User: This 64-residue minibinder is designed against a 4'-phosphopantetheinyl transferase domain-containing protein from Salegentibacter. How does it sit?

Target: MIGNDIVDLNLTRLQSNWERHGYLQKLFTEDEQKFIVNSNNQELNVWLLWSMKEAVYKAVQRKYKLKRFYDPKQFVCSQVQLTPEKARGEVYFKNETFKTTSELFPDKILSYTANTEFSYFSEEKNTRSLLLQKVSEHFLIPLDSLNITKTGQGIPLITYHGDNLQIPFSLSHHGNYSAYALSLNMS

Starting binder: QRPIEFDDLSEEAKAILREWLRKQLGDKLSPSDPADVERLDAELRDFVPGLPPNASMFGLGDDY

Predicted starting complex, target first:
Amino acid sequence: MIGNDIVDLNLTRLQSNWERHGYLQKLFTEDEQKFIVNSNNQELNVWLLWSMKEAVYKAVQRKYKLKRFYDPKQFVCSQVQLTPEKARGEVYFKNETFKTTSELFPDKILSYTANTEFSYFSEEKNTRSLLLQKVSEHFLIPLDSLNITKTGQGIPLITYHGDNLQIPFSLSHHGNYSAYALSLNMS
Amino acid sequence: QRPIEFDDLSEEAKAILREWLRKQLGDKLSPSDPADVERLDAELRDFVPGLPPNASMFGLGDDY
């Protein structure tokens, strides 16, 4: 299933004080806290783990059609393998494990569930339009016949003349950045 | 973009965060007791400005 999250690292420094007392304890498990505290770049790893949880939350919410909920500790990150430009990890949720990939930049993190196509943009106005252009080009469907609509539960769908195309996708934005992820592997 | 203030969140988002915090405190507070709700809101007013505004699982945005 598809989920992604983009984090503007410059904006997080203005919006968050992750070092304040009790912050990590409310959001992360003890093992996750040890990973963060013992690392050379604690700030990066706070937002890396956070973005992994968010990506998997979006995938799970769509997969099981869940109402919104807030419980970051139920999304347990582990097996994190880091390079300067990339991370891979796992997120455990309710007896299910999801593999994640993260792209690491000086100014942002993009995390997504493994085996997805993704694009990210700086200050782009219309990430939804770019997503629909990608779908239009891939399926040879006129762009003006495509729309993004929401169900009564608030989960967005790509529709063709009002019919759900059942294309898994995820949207995210934070600060100066936005992204989409989707799966087009139909054979 | 500025930090999110708890009082500016939708009532749905506030309810989601109250339930989360109530569980963190061991379910000792009642969601139907106005004094307990005010205790939750006071702590959330302090905590929420530290959160990124783009988090769908926090009830703060509509992205998926």
């Amino acid at each position: 299933m598809i989920g992604n999250d983009i984090v503007d690292l410059n904006l997080t420094r203005l919006q968050s004080n992750w070092e304040r007392h009790g912050y990590l304890q409310k959001l992360f498990t003890e093992d996750e806290q040890k990973f963060i505290v013992n690392s050379n770049n604690q700030e990066l790893n706070v937002w890396l783990l956070w973005s992994m949880k968010e990506a998997v939350y979006k995938a799970v919410q769509r997969k099981y059609k869940l109402k919104r909920f807030y419980d970051p500790k139920q999304f347990v990150c582990s097996q994190v393998q880091l390079t300067p430009e990339k991370a891979r990890g796992e997120v455990y949720f309710k007896n299910e494990t999801f593999k994640t990939t993260s792209e690491l930049f000086p100014d942002k993190i993009l995390s997504y569930t493994a085996n997805t196509e993704f694009s990210y943009f700086s200050e782009e106005k219309n990430t939804r339009s770019l997503l629909l252009q990608k779908v239009s080009e891939h399926f040879l469907i006129p762009l003006d016949s495509l729309n993004i609509t929401k169900t009564g539960q608030g989960i967005p769908l790509i529709t063709y003349h009002g019919d759900n195309l059942q294309i898994p996708f995820s949207l995210s934005h934070h600060g100066n950045y936005s992204a989409y992820a989707l799966s087009l592997n139909m054979s | 973009q500025r930090p999110i203030e708890f009082d500016d969140l939708s009532e749905e988002a506030k309810a989601i965060l109250r339930e989360w915090l109530r569980k963190q405190l061991g379910d000792k507070l009642s969601p139907s007791d106005p004094a307990d709700v005010e205790r939750l809101d006071a702590e959330l007013r302090d905590f929420v400005p530290g959160l990124p505004p783009n988090a769908s699982m926090f009830g703060l945005g509509d992205d998926y």

Model: All structures and binding effects here are computed predictions, not measurements. The binder's first helix lays I16, L17 and W20 against target Y70. Its second helix meets target R20, Y23 and K26. A long loop follows, placing binder P52 against target W47 and W50 and binder M57 against target Y57, and ending alongside target strand S170–H173.

User: With that as the template, do the binder mutations G50->D and D62->E leave binding better or worse?

Model: Better, by prediction. Binder D50 keeps glycine's backbone hydrogen bonds to target S16 and Y23, adds packing, and forms a salt bridge with target R20. Binder E62 swaps salt-bridge partners, from target K150 to R128. Either mutation could be responsible, and both enter the template.

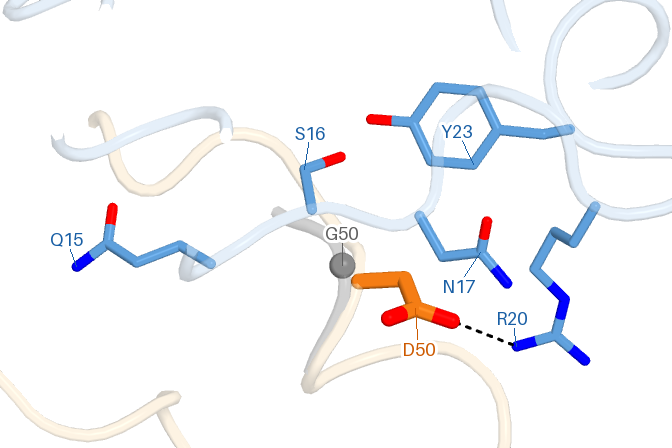
G50->D near target S16, R20 and Y23, with the old side chain gray, the new one orange and target residues blue. Only one of the repeated predictions is pictured each time, with dashes for its possible hydrogen bonds; the text counts only contacts that most of the models share.

User: Explain how I16->W, W20->L and Y64->Q change binding.

Model: They erode predicted binding severely. In the template, binder I16 and W20 flank target Y70, while binder Y64 rests on target I155 and P156. The variant has no reliable placement, so its contacts cannot identify a cause.

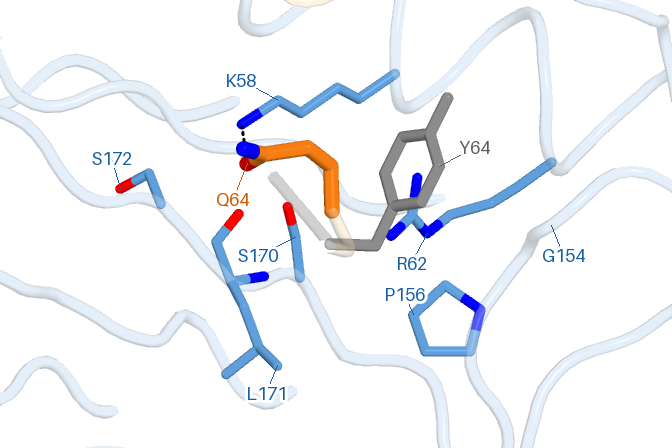
Y64->Q with target P156, S170 and L171.

User: What impact do I16->M, F47->R and L51->H have?

Model: Predicted binding strength falls steeply. The mutations replace binder I16 on target R68–Y70, binder F47 on target Y23 and K26, and the lightly engaged binder L51. An arginine beside that lysine might be repelled, but the pose is too uncertain to tell.

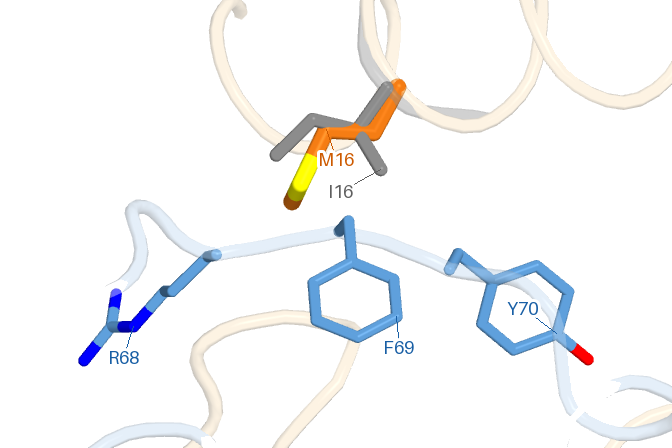
I16->M with target R68, F69 and Y70.

User: Is the binder better or worse with I16->S, L51->V and E62->D?

Model: Far worse in the model. Binder S16 hydrogen-bonds to the backbone of target Y70 but gives up isoleucine's packing on target R68–Y70. Binder V51 gains target W50, and binder D62 returns to target K150. Losing the hydrophobic cover is a plausible cause, though it is not isolated.

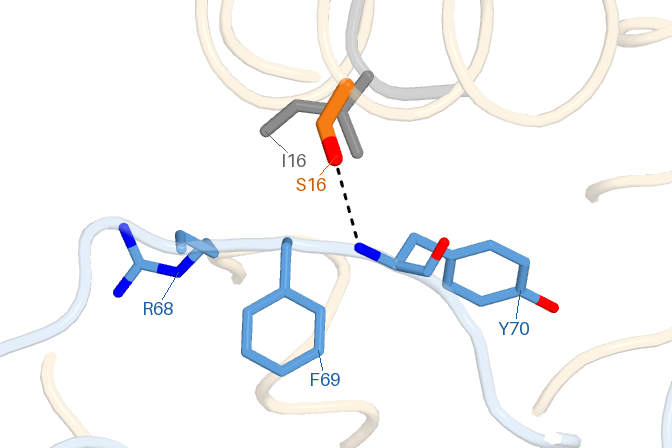
I16->S with target R68, F69 and Y70.

User: How do D50->Y and L51->K change binding?

Model: They are expected to erode it. Binder Y50 only grazes target Q15 and S16, losing the backbone hydrogen bonds and the salt bridge to target R20. Binder K51 pairs with target D5, which apparently does not compensate.

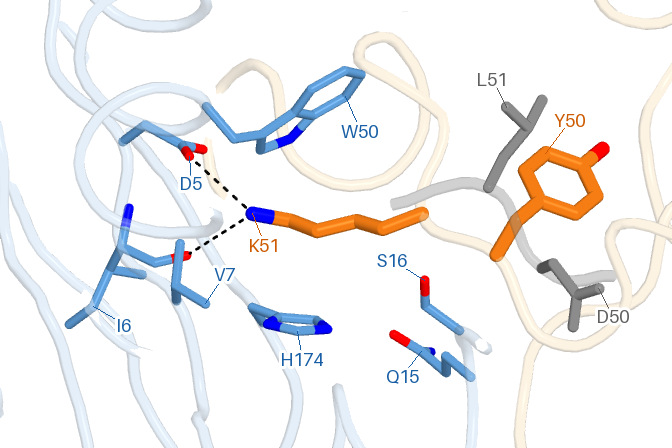
D50->Y and L51->K with target D5, Q15, S16 and W50.

User: Identify the impact of Q1->S, N54->F and Y64->L.

Model: Predicted binding strength is about unchanged. Binder S1 loosens its contact with target L11, and binder L64 loses tyrosine's packing and backbone pairing. Binder F54 trades a hydrogen bond to target D5 for packing on target W50, E54 and H174. Gains may offset losses, and the template stays.

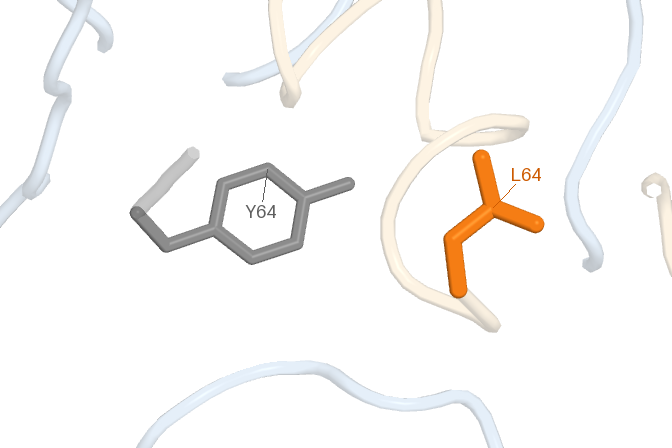
Y64->L, with the old binder laid onto the new pose and no target residue close enough to draw.

User: Do L17->A and D63->N make things better or worse?

Model: Worse, as modelled. Binder A17 no longer reaches target Y70, and binder M57 slips off target K53 and E54. Binder N63 hydrogen-bonds to target H173, which the template's aspartate only brushes, so the lost packing looks the likelier cause.

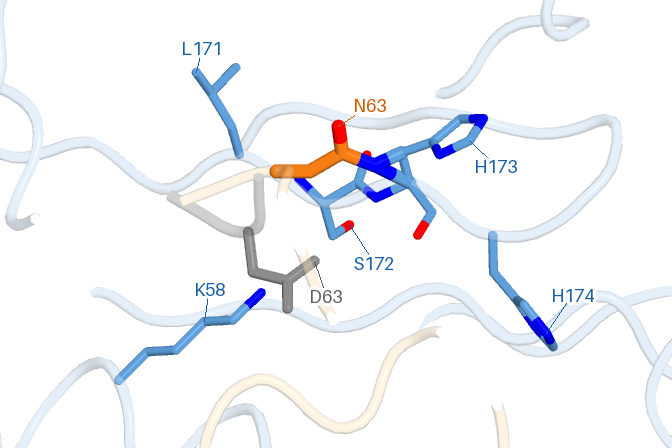
D63->N with target L171, S172 and H173.

User: What do P49->V and M57->F do to binding?

Model: They weaken it in the prediction. Binder V49 loses proline's faint contact with target Q15. Binder F57 keeps target E54, Y57 and Y70 and gains W50, but leaves K53 and P72. A rigid ring may fit here less well than flexible methionine.

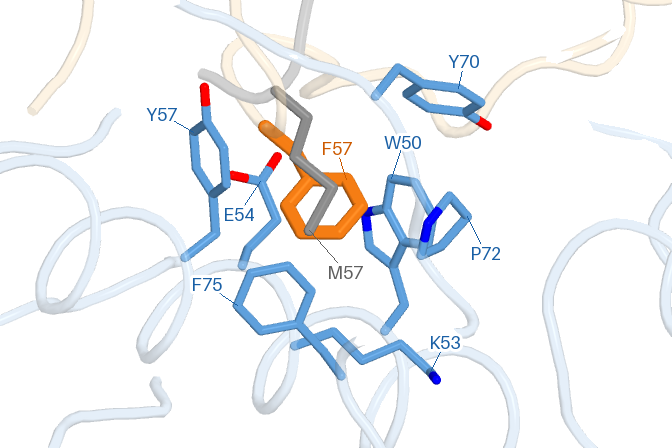
M57->F with target W50, E54, Y57 and Y70.

User: What is the impact of D50->I and Y64->F?

Model: Computed binding strength decreases. Binder I50, like the earlier tyrosine, loses the backbone hydrogen bonds and the salt bridge to target R20. Binder F64 moves from target I155 and P156 toward R62 and L171. The repeated setback suggests that aspartate suits position 50.

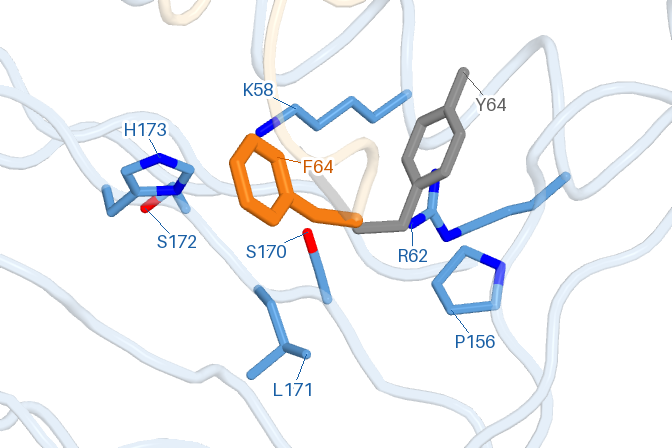
Y64->F with target R62, P156 and L171.

User: Are R2->K, I16->V and E62->K better or worse than the template?

Model: Worse, the prediction says. Binder position 2 has no lasting contact either way, and binder V16 still packs on target R68–Y70. The clearest change is the charge reversal at binder position 62, which removes the salt bridge to target R128, though the smaller valine could also matter.

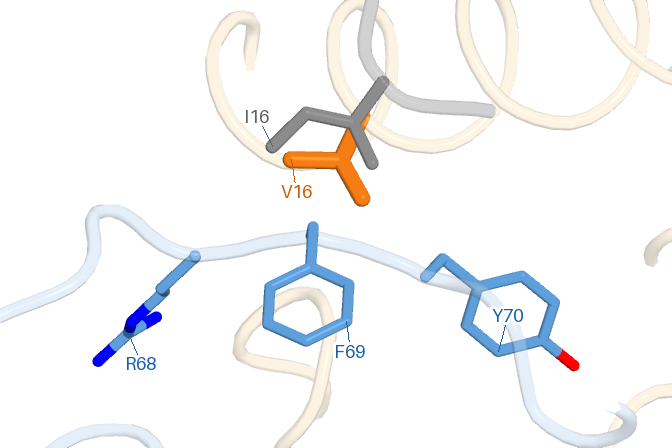
I16->V with target R68, F69 and Y70.

User: Explain the effect of Q1->I, L51->N and S56->N.

Model: They erode modelled binding. Binder I1 still packs on target L11, and binder N51 gains a hydrogen bond to target Y70. However, binder N56 loses serine's close fit against target Y57 and K58, and binder M57 leaves target Y70. This loop may have little room at position 56.

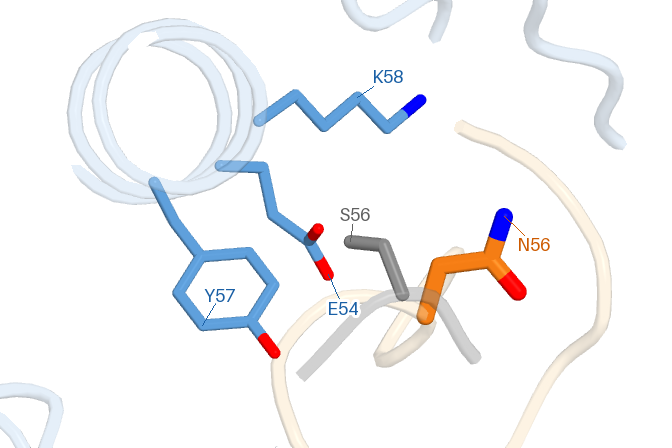
S56->N with target E54, Y57 and K58.

User: How do Q24->R and S56->I affect binding strength?

Model: It is predicted to drop sharply. Binder R24 loses glutamine's hydrogen bond to the backbone of target K26, and binder I56 has no persistent contact. Binder W20 and F47 also lose packing on target K26 and Y23, respectively. Positive charge near the lysine, bulk in the loop, or both may disturb the fit.

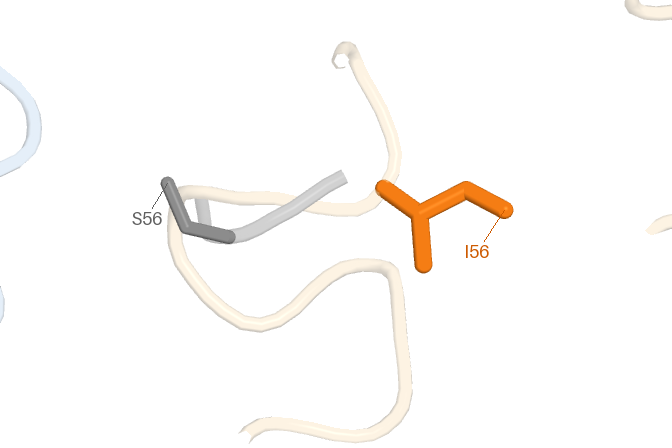
S56->I, with the old binder laid onto the new pose and no target residue near enough to show.

User: Tell me whether P49->L and M57->L leave binding better or worse.

Model: Worse, by computation. Binder L49 skims target Q15, as proline does. Binder L57 reaches target W50 but gives up methionine's packing from K53 to P72, and binder D46 loses its salt bridge to target R20. Both variants replacing M57 also replace P49, so their effects cannot be separated.

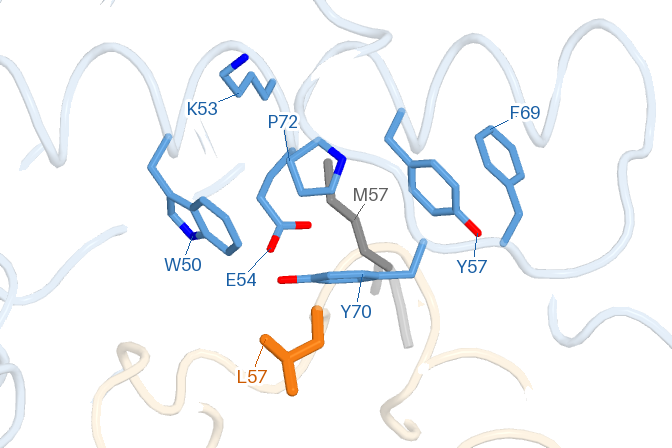
M57->L with target W50, E54 and Y57.

User: How do F47->E and P53->V change binding?

Model: They lower the predicted affinity. Binder E47 forms salt bridges with target R20 and K26 but loses the ring's packing on target Y23. Binder V53 keeps target Q15 and loses H174. Exposed charge pairs compete with water, so they may not repay the lost packing.

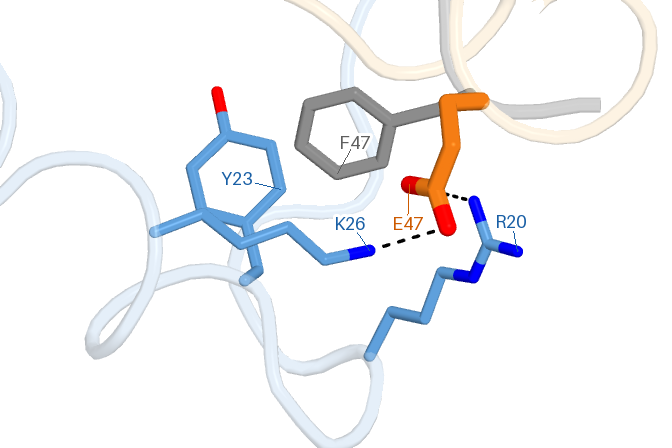
F47->E with target R20, Y23 and K26.

User: Identify the impact of W20->P, P52->F and F58->Y.

Model: Expected binding strength decreases greatly. Binder P20 loses tryptophan's packing on target K26 and L27 and hardly reaches Y70; proline also tends to break helices. Binder F52 gains target F28 and P72 but leaves W47, while binder Y58 stays on target Y70. The helix mutation is a likely suspect, though the bulkier F52 may contribute.

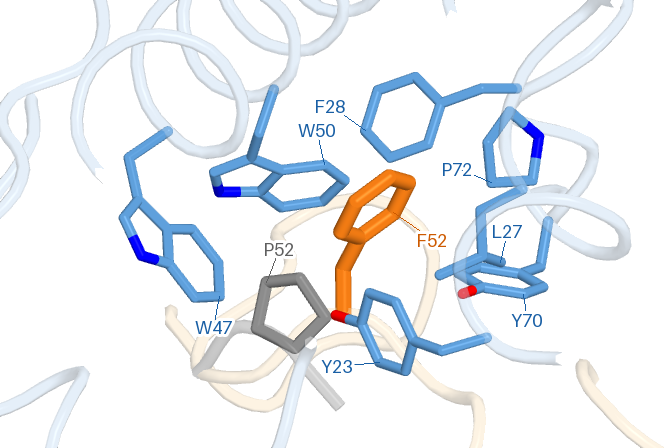
P52->F with target L27, F28, W50 and P72.

User: Do E62->D and Y64->F leave the binder better or worse?

Model: Neither; predicted binding looks about equal, so the template stays. Binder D62 loses the salt bridge to target R128, while binder F64 keeps the packing on target I155 and P156 and the backbone pairing with L171. Neither that bridge nor the tyrosine hydroxyl seems essential, which points further to D50->I in the earlier pairing with Y64->F.

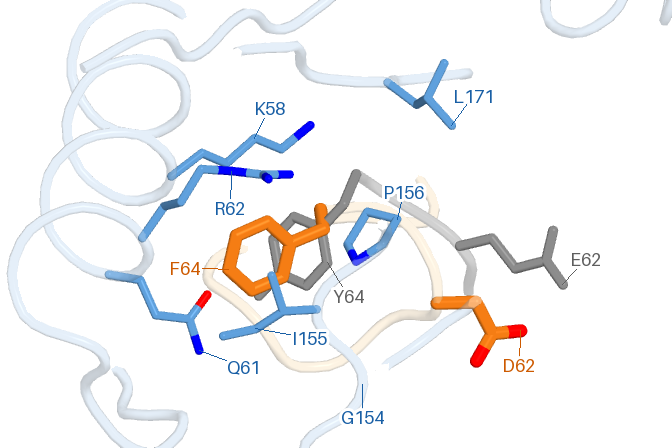
Y64->F and E62->D with target Q61, I155, P156 and L171.

User: Explain how Q24->E, A55->F and F58->I change binding.

Model: They boost predicted binding. Binder E24 exchanges a hydrogen bond to the backbone of target K26 for packing on K26 and K73 and a salt bridge with K73. Binder F55 only brushes target E54, binder I58 stays on target Y70, and binder P53 gains contacts with target V7 and W50. An acid between lysines is an appealing explanation, but no mutation is isolated. All three enter the template.

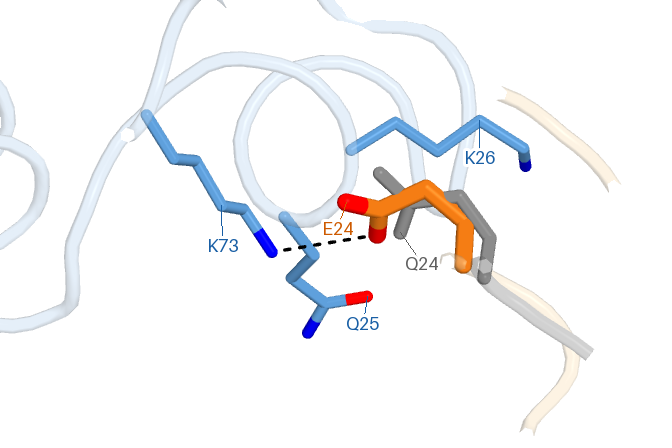
Q24->E with target Q25, K26 and K73.

User: Which design is best overall?

Model: This template, which carries G50->D, D62->E, Q24->E, A55->F and F58->I. It is predicted to bind far better than the start, with a confidently modelled interface.

Final binder: QRPIEFDDLSEEAKAILREWLRKELGDKLSPSDPADVERLDAELRDFVPDLPPNFSMIGLGEDY

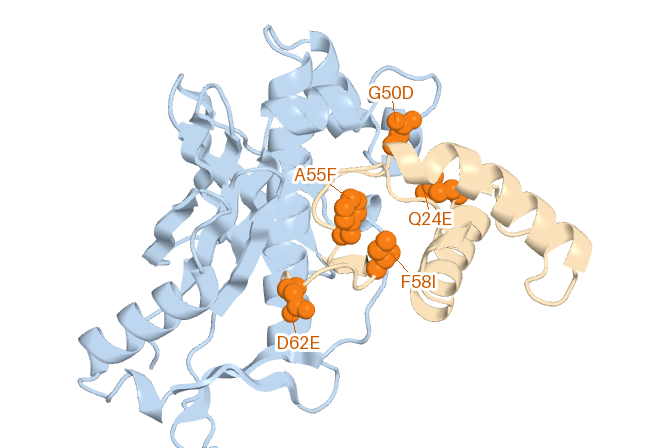
The whole final complex, with the target pale blue, the binder pale orange and side chains that differ from the start as orange spheres.

User: What does this target want from a binder?

Model: The predictions favor hydrophobic packing bordered by well-placed acids, although every variant combines mutations, so each preference is an inference. Binder I16, L17, W20 and I58 surround target Y70, and aromatic binder F47 covers target Y23, K26 and L27. Binder D46 and D50 pair with target R20, and binder E24 with target K73.

In the binder's loop, the favored design keeps P52 and P53 against target W47, a small serine at 56, and flexible M57 against target Y57. Binder positions 54, 62 and 64 look more tolerant, with aspartate or glutamate serving at 62 and tyrosine or phenylalanine at 64.

The predictions discourage shrinking the hydrophobic side chains of the binder's first helix or putting proline there, trading F47 for a charge, replacing D50 with a bulky uncharged residue, enlarging S56, and placing positive charge at binder positions 24 or 62.